# Reading a minibinder's interface with a PPPDE domain protein

Our target is a PPPDE domain-containing protein from a flowering plant (Mesangiospermae), possibly a single domain of it: MAAQNGGGGGGTPVVLNVYDLTPMNNYLYWFGLGIFHSGIEVHGMEYGFGAHEFPASGVFEVEPKSCPGFVYRRSVRMGTTNMSRAEFRSFIENLAGKYNGNTYHLISKNCNHFTDDVCKNLTSKPIPGWVNRLARLG

Our starting design is a minibinder of 70 residues: EHFSKLELMILIGAAGKAVGHPEFEAIAAELLARAKKVDPDDDEEIQKILEELNEEYVKYAGPVDPHYRN

Here is the predicted structure of the unmutated complex.
Amino acid sequence: MAAQNGGGGGGTPVVLNVYDLTPMNNYLYWFGLGIFHSGIEVHGMEYGFGAHEFPASGVFEVEPKSCPGFVYRRSVRMGTTNMSRAEFRSFIENLAGKYNGNTYHLISKNCNHFTDDVCKNLTSKPIPGWVNRLARLG
Amino acid sequence: EHFSKLELMILIGAAGKAVGHPEFEAIAAELLARAKKVDPDDDEEIQKILEELNEEYVKYAGPVDPHYRN
């Protein structure tokens, strides 16, 4: 049976890379209150959503596990996607229209809502609940 | 469920450190001082501080990579 990596026909891994926003997460995690940033890695790049003042996309692309400003914590393998690199580029460009940087909200529309949206569309699975727990409580 | 005073204070601290911009850190410190004095049952003031934090966060939390997608 052919390998499932390589896009289009064999399935490409979808990985959630999770970062700490605070050193307190080791304590907050036990109480369900950890505050995390996450990005979705697919086709060799990581995609995230960030805030800025302009009515333009807040979706950004970085080297996997290397988002500046955050401390990498761990990765979660979410599954695979059959979207090719070209199909994914079209998908993310269309999705980015929903994620303008000036609509970023720490609680109601943050980086983890974006990765959850991407993950659901690519793998039919939500991101793990602990990643965005504080926003879900609020 | 309403966003609690404790949750707000944690968020202000985390946002300040995540941005790492001195001007934003000063604003976050002022918001934290204000949040510490809030009546825990004053949901309107808690929400007001959250929205002020978010408004400032958006100004200082510039994109990590200038590559934007429309």

Let's begin with the site. The binder's first helix lies against a largely hydrophobic patch that includes target Leu21, Leu28, Ile35 and Leu134. Its third helix meets the target loops running from Ala51 to Glu53 and from Tyr104 to Ile107, and its tail reaches target Glu61.

Every structure and every effect on binding here is computed, and none is measured. We will compare each variant with the best design so far, from which it is made.

## 1. Positions 1, 3 and 58

For the variant with leucine in place of Glu1, methionine in place of Phe3 and tyrosine in place of Val58, the predicted strength of binding shrinks sharply. Beforehand, binder Glu1 only grazes the target, Phe3 rests on target Ile107 and Leu134, and binder Val58 meets target His52 and Glu53. Afterward, the binder cannot be placed reliably. Tyrosine may be too bulky there, but we cannot separate the three edits. We keep the starting design.

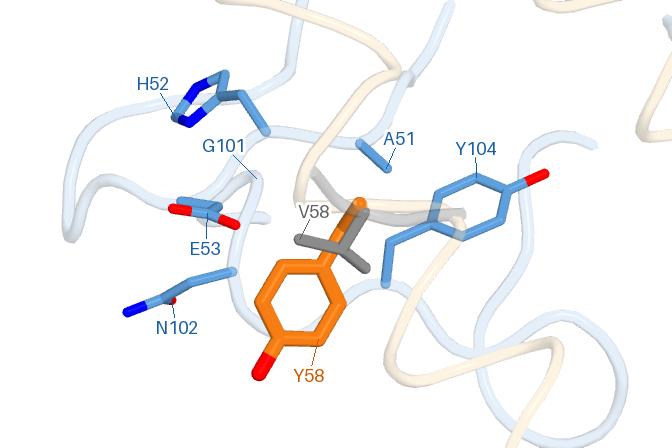
Tyrosine in place of binder Val58 near target His52 and Glu53, with the old side chain gray, the new one orange and target residues blue. These views use one predicted model apiece and draw its polar contacts as dashes; a bond that most other predictions lack is treated as absent in the text.

## 2. Position 3

If we put isoleucine in place of Phe3, the binder is predicted to bind the target far better. In the binder's opening loop, isoleucine keeps the contact with target Ile107 and gives up Leu134. Meanwhile, target Arg136 gains a backbone hydrogen bond with binder His2 and a salt bridge with binder Glu7. Perhaps replacing the rigid ring lets this end settle more comfortably. We carry Ile3 forward.

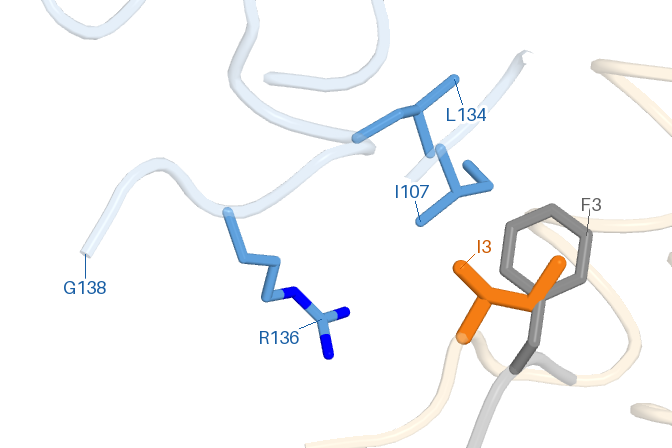
Isoleucine in place of binder Phe3, with target Ile107, Leu134 and Arg136.

## 3. Position 18

With asparagine in place of Ala18, predicted affinity for the target holds roughly steady. This first-helix position trades a nonpolar contact with target Leu21 for a hydrogen bond to the backbone of target Gly69. Binder Lys59 now meets target Glu53, but the links to target Arg136 go, and binder Ala14 leaves target Ile35. Gains and losses may cancel, and we keep alanine.

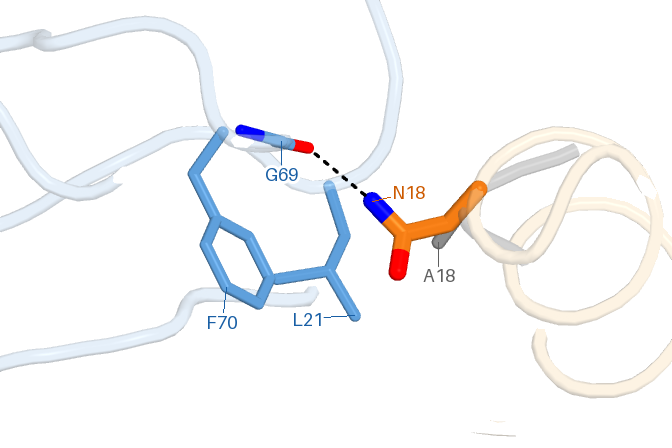
Asparagine in place of binder Ala18, with target Leu21, Gly69 and Phe70.

## 4. Positions 14, 59 and 64

With glutamate in place of Ala14, arginine in place of Lys59 and serine in place of Val64, the binder is expected to bind less tightly. Alanine sits against target Thr22 and Ile35; glutamate hydrogen-bonds to that threonine and lies against target Leu28 and Ile35, greasy company for a charge. Arginine, like lysine, only brushes target Glu53, while serine loses valine's contact with target Phe60. The links to target Arg136 also disappear. Several of these changes could contribute, and we keep none of the edits.

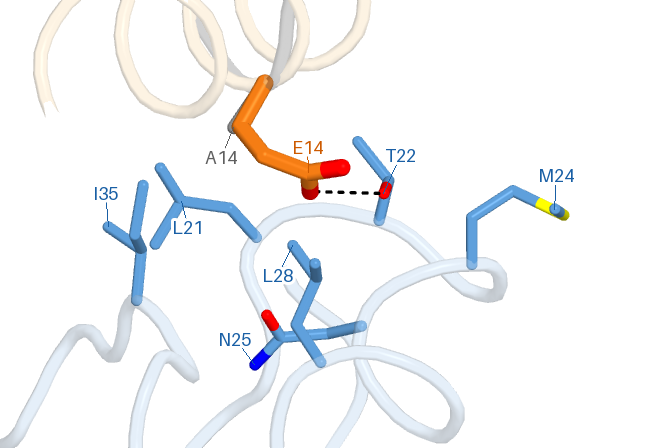
Glutamate in place of binder Ala14, with target Thr22, Leu28 and Ile35.

## 5. Position 54

Putting tyrosine in place of Asn54 hurts predicted binding badly. Look at what the asparagine does: from the third helix, it hydrogen-bonds to the backbone of target Tyr104 and Leu106 while nestling against His105 and Leu106. A compact amide can both donate and accept hydrogen bonds, and a long aromatic side chain probably cannot copy that geometry. No dependable bound arrangement emerges, so Asn54 stays.

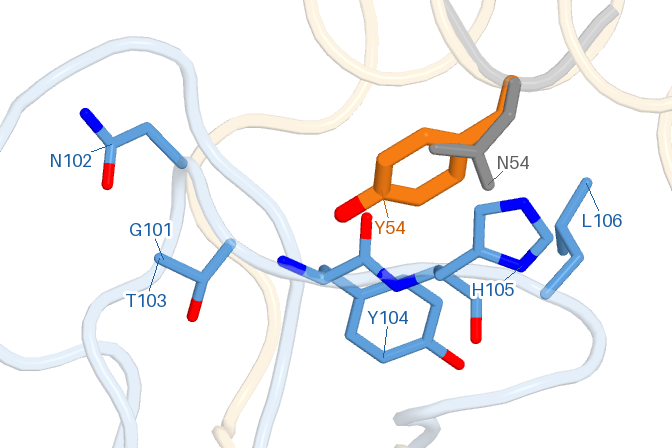
Tyrosine in place of binder Asn54, overlaid on the earlier pose, with target Tyr104, His105 and Leu106.

## 6. Positions 54, 57 and 59

For the variant with threonine in place of Asn54, methionine in place of Tyr57 and histidine in place of Lys59, the computed strength of binding shrinks greatly. The complex is too uncertain to read, so we reason from the old contacts. Threonine is polar but may fall short of the target backbone, and methionine lacks the ring that lies against target Ala51, Tyr104 and Leu106. Binder Lys59 has little contact to lose. We leave all three edits behind, without knowing each one's share.

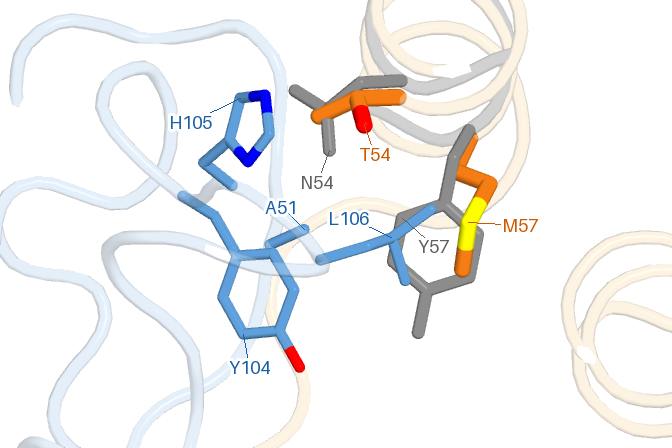
Threonine in place of binder Asn54 and methionine in place of Tyr57, overlaid on the earlier pose, with target Ala51, Tyr104 and Leu106.

## 7. Position 53

If we put tyrosine in place of Leu53, the binder is predicted to bind the target worse. Either side chain reaches from the third helix to target Leu106. Elsewhere, the binder gains contacts with target His52 and Glu53 and loses those with Arg136. The contacts offer no clear explanation, and we keep leucine.

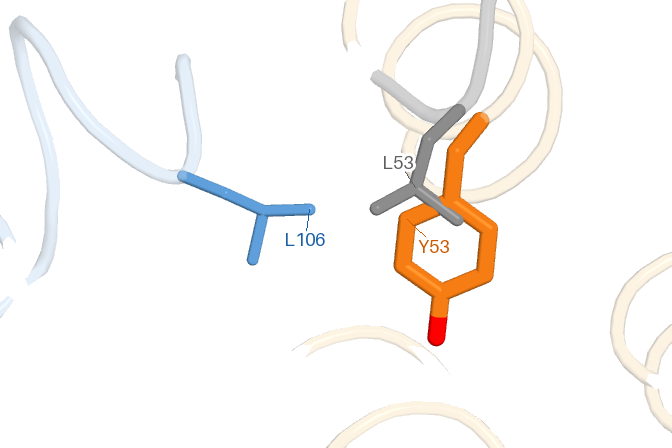
Tyrosine in place of binder Leu53, beside target Leu106.

## 8. Position 58

With serine in place of Val58, modelled affinity for the target goes down. Valine, late in the third helix, leans on target His52 and Glu53, whereas the smaller serine only skims them. Binder Leu11 also loses target Leu106, though binder Lys59 gains target Glu53. Even polar residues offer carbon surfaces to rest against, and valine seems to cover these better. Val58 stays.

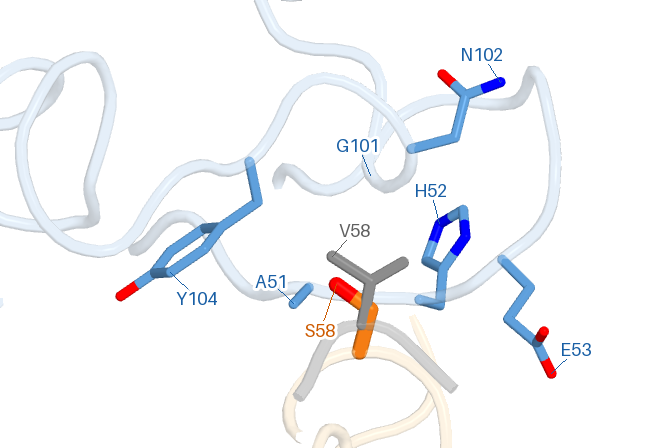
Serine in place of binder Val58, with target Ala51, His52, Glu53 and Tyr104.

## 9. Position 50

With phenylalanine in place of Leu50, the binder is expected to bind far less tightly. This third-helix leucine fits against target His105 and Ile107, and the variant finds no convincing position on the target. Since both side chains are hydrophobic, the likely trouble is shape: a broad, flat ring may not fit where a branched chain does. We keep Leu50.

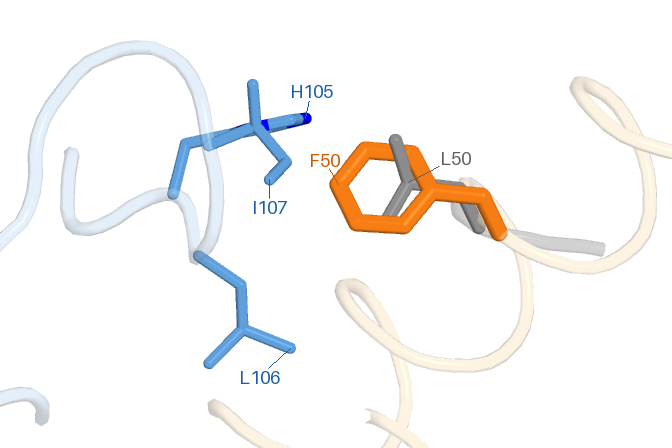
Phenylalanine in place of binder Leu50, with target His105, Leu106 and Ile107.

## 10. Positions 14, 51 and 57

The combination of serine in place of Ala14, glutamine in place of Glu51 and asparagine in place of Tyr57 hurts predicted binding severely. We have no trustworthy new contacts to inspect. Serine adds polarity near target Ile35, glutamine removes the charge from a hydrogen-bond partner of target His105, and asparagine takes away the ring beside target Tyr104 and Leu106. Any of these could matter, and none goes forward.

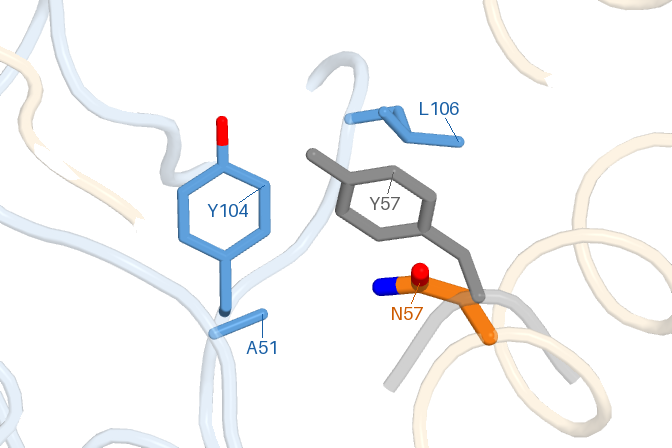
Asparagine in place of binder Tyr57, overlaid on the earlier pose, with target Ala51, Tyr104 and Leu106.

## 11. Methionine at position 11

For the variant with methionine in place of Leu11, the predicted strength of binding shrinks. From the first helix, leucine spans target Ile35, Leu106 and Ile107. Methionine lets go of Ile107, and the links to target Arg136 are lost as well. A flexible, unbranched chain probably fills this hydrophobic space less snugly, so leucine remains.

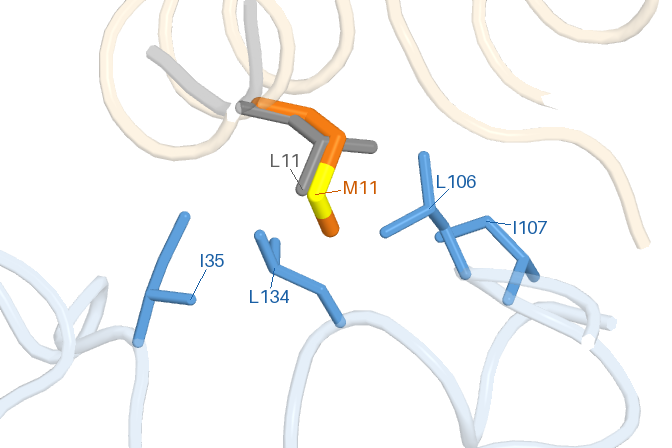
Methionine in place of binder Leu11, with target Ile35, Leu106 and Ile107.

## 12. Glutamine at position 11

If we instead put glutamine in place of Leu11, the binder is predicted to bind the target far worse. Of leucine's partners, only target Ile107 remains. New contacts appear at target Pro23 and Ala51, but binder Ala14 leaves target Thr22 and the links to target Arg136 go. Glutamine is close to methionine in size, so its larger penalty suggests a cost for putting an amide among hydrophobic side chains. Again we keep Leu11.

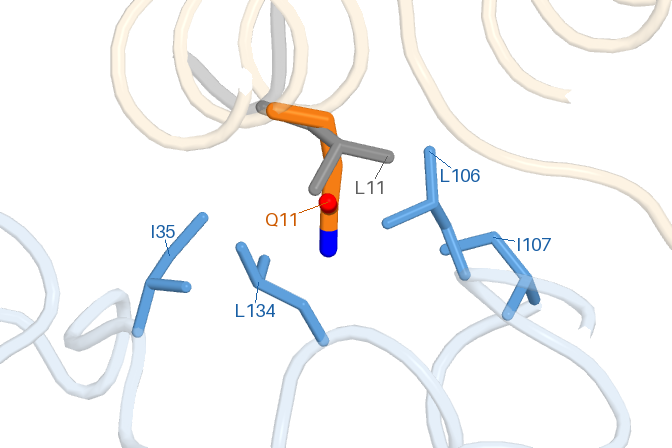
Glutamine in place of binder Leu11, with target Ile35, Leu106 and Ile107.

## 13. Position 15

With valine in place of Ala15, predicted affinity for the target goes up. This first-helix alanine has no consistent target contact, while valine just reaches target Leu21 and Leu106. The binder shifts, giving up contacts with target Arg136 and Phe60. A little extra hydrophobic bulk may improve the seating, although such light contacts hardly explain the gain. Notice that the links to target Arg136 appear dispensable. Val15 joins Ile3 in the best design so far.

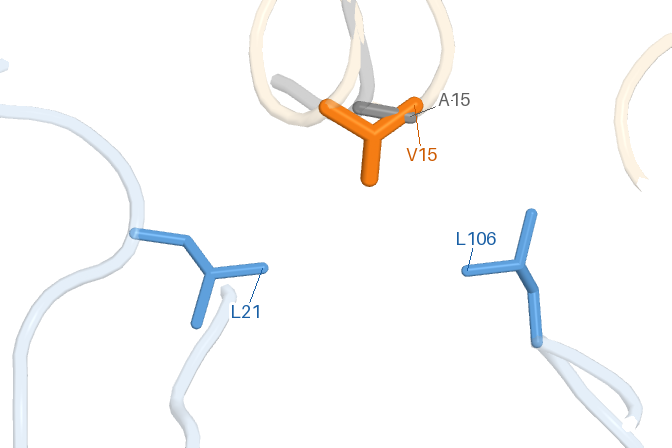
Valine in place of binder Ala15, with target Leu21 and Leu106.

## 14. Positions 2, 3 and 66

With tyrosine in place of His2, methionine in place of Ile3 and threonine in place of Pro66, the binder is expected to bind about as tightly. All three sit in binder loops. Methionine keeps target Ile107 and adds Leu134, while the tyrosine and threonine make only glancing contact. Binder Tyr68 also settles against target Val59 and Phe60. Added contact evidently need not improve a prediction, and we set these edits aside.

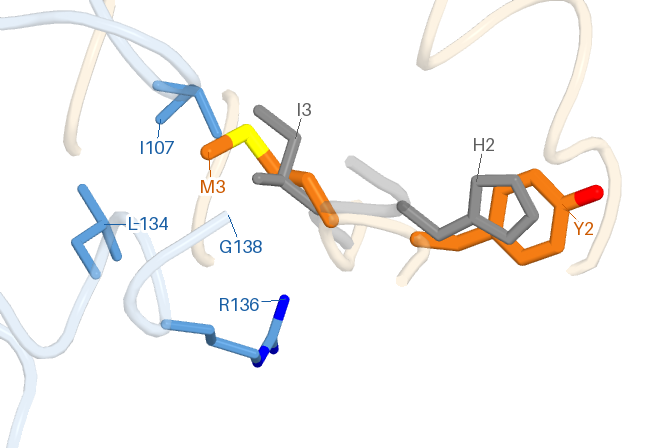
Methionine in place of binder Ile3 and tyrosine in place of His2, with target Ile107, Leu134 and Arg136.

## 15. Position 69

Putting lysine in place of Arg69 is about neutral for predicted binding. Arginine, in the binder's tail, forms a salt bridge with target Glu61; lysine keeps the charge but makes no lasting contact. Binder Tyr68 picks up target Phe60. Either that compensates, or a salt bridge at the rim, competing with water, is worth little. We retain arginine.

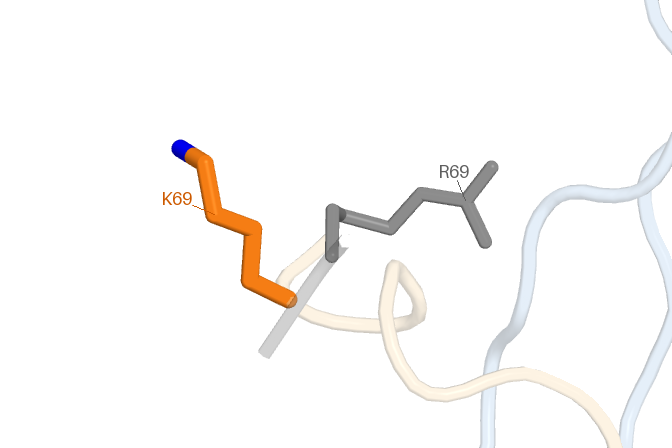
Lysine in place of binder Arg69, with the old binder overlaid on the new pose and no target residue near enough to draw.

## 16. Position 59

For the variant with arginine in place of Lys59, the computed strength of binding persists. Both side chains are long and positive, and both lie against target Glu53 from the third helix. They seem interchangeable here, and the best design so far is unchanged.

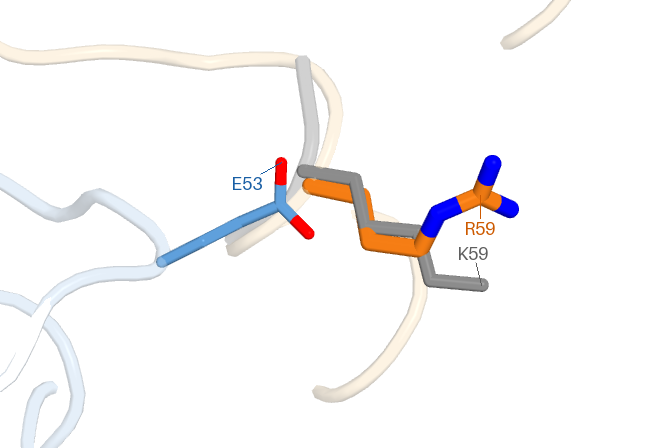
Arginine in place of binder Lys59, beside target Glu53.

## 17. Position 14

If we put valine in place of Ala14, the binder is predicted to bind the target far worse. Alanine tucks against target Thr22. Valine instead meets target Leu28, Ile35 and Leu134, with the binder in a different pose. The first helix probably approaches too closely here to accommodate a branched side chain. Alanine stays.

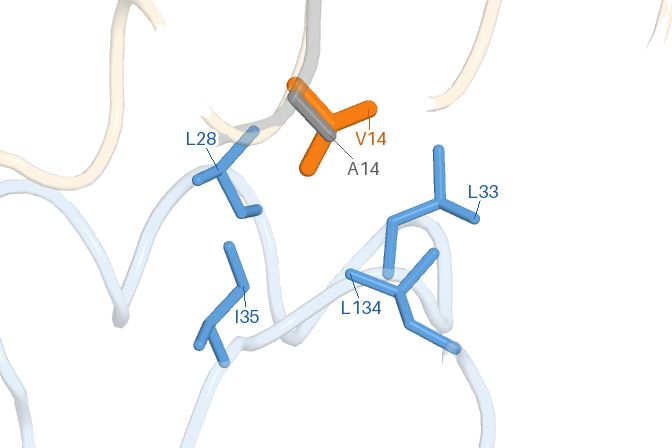
Valine in place of binder Ala14, with the old binder overlaid on the new pose, near target Leu28, Ile35 and Leu134.

## 18. Positions 1, 18 and 59

With glutamine in place of Glu1, asparagine in place of Ala18 and arginine in place of Lys59, predicted affinity for the target goes up. Where glutamate grazes target Gly138, glutamine rests on target Ile107. Asparagine replaces alanine's nonpolar contact at target Leu21 with hydrogen bonds to the backbone of target Leu21 and Gly69, and it touches Phe70. Arginine keeps the contact with target Glu53.

Remember that Arg59 alone changes little, as does Asn18 in a design without Val15. The gain could come from Gln1, from Asn18 in the shifted pose, or from the combination. We carry all three forward.

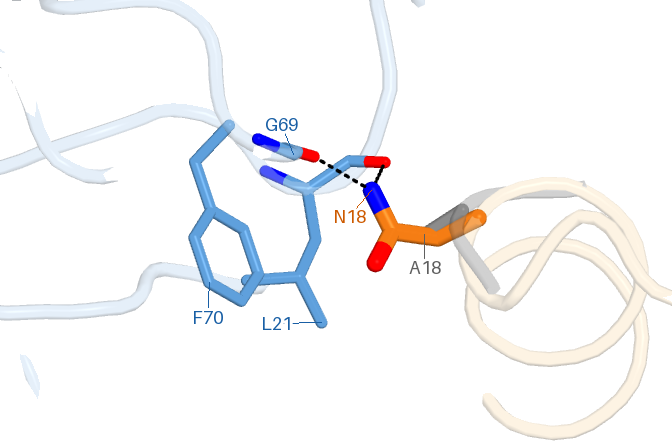
Asparagine in place of binder Ala18, with target Leu21, Gly69 and Phe70.

## What this target wants from a binder

The best design overall carries Gln1, Ile3, Val15, Asn18 and Arg59: QHISKLELMILIGAVGKNVGHPEFEAIAAELLARAKKVDPDDDEEIQKILEELNEEYVRYAGPVDPHYRN

Its interface is modelled with confidence, and it is predicted to bind far better than the starting design.

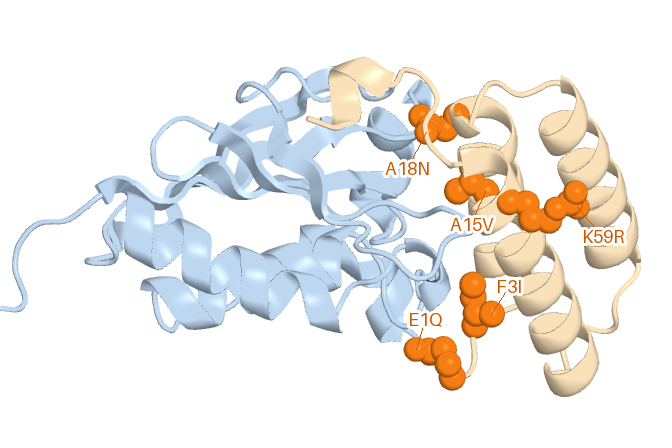
The whole final complex, with the target pale blue, the binder pale orange and side chains that differ from the start as orange spheres.

So what do we take away? The predictions favor a close fit around the target loop from Tyr104 to Ile107. On the binder, that means asparagine at 54 to hydrogen-bond with the target backbone, leucines at 11, 50 and 53, and valine at 58 against target His52 nearby. Binder Tyr57 and Glu51 also engage the loop, though neither is varied alone.

Toward the binder's beginning, the predictions favor isoleucine over phenylalanine at 3, a small alanine at 14 and the slightly larger valine at 15. Amides at 1 and 18 are favored as a group with arginine at 59. There is more freedom at the rim, where lysine or arginine serves at 59 and 69.

Finally, the predictions argue against aromatic rings at binder positions 50, 53 and 54, methionine or glutamine at 11, serine at 58, and added bulk at 14. In the middle of this interface, they favor side chains that match the target in shape as well as in chemistry.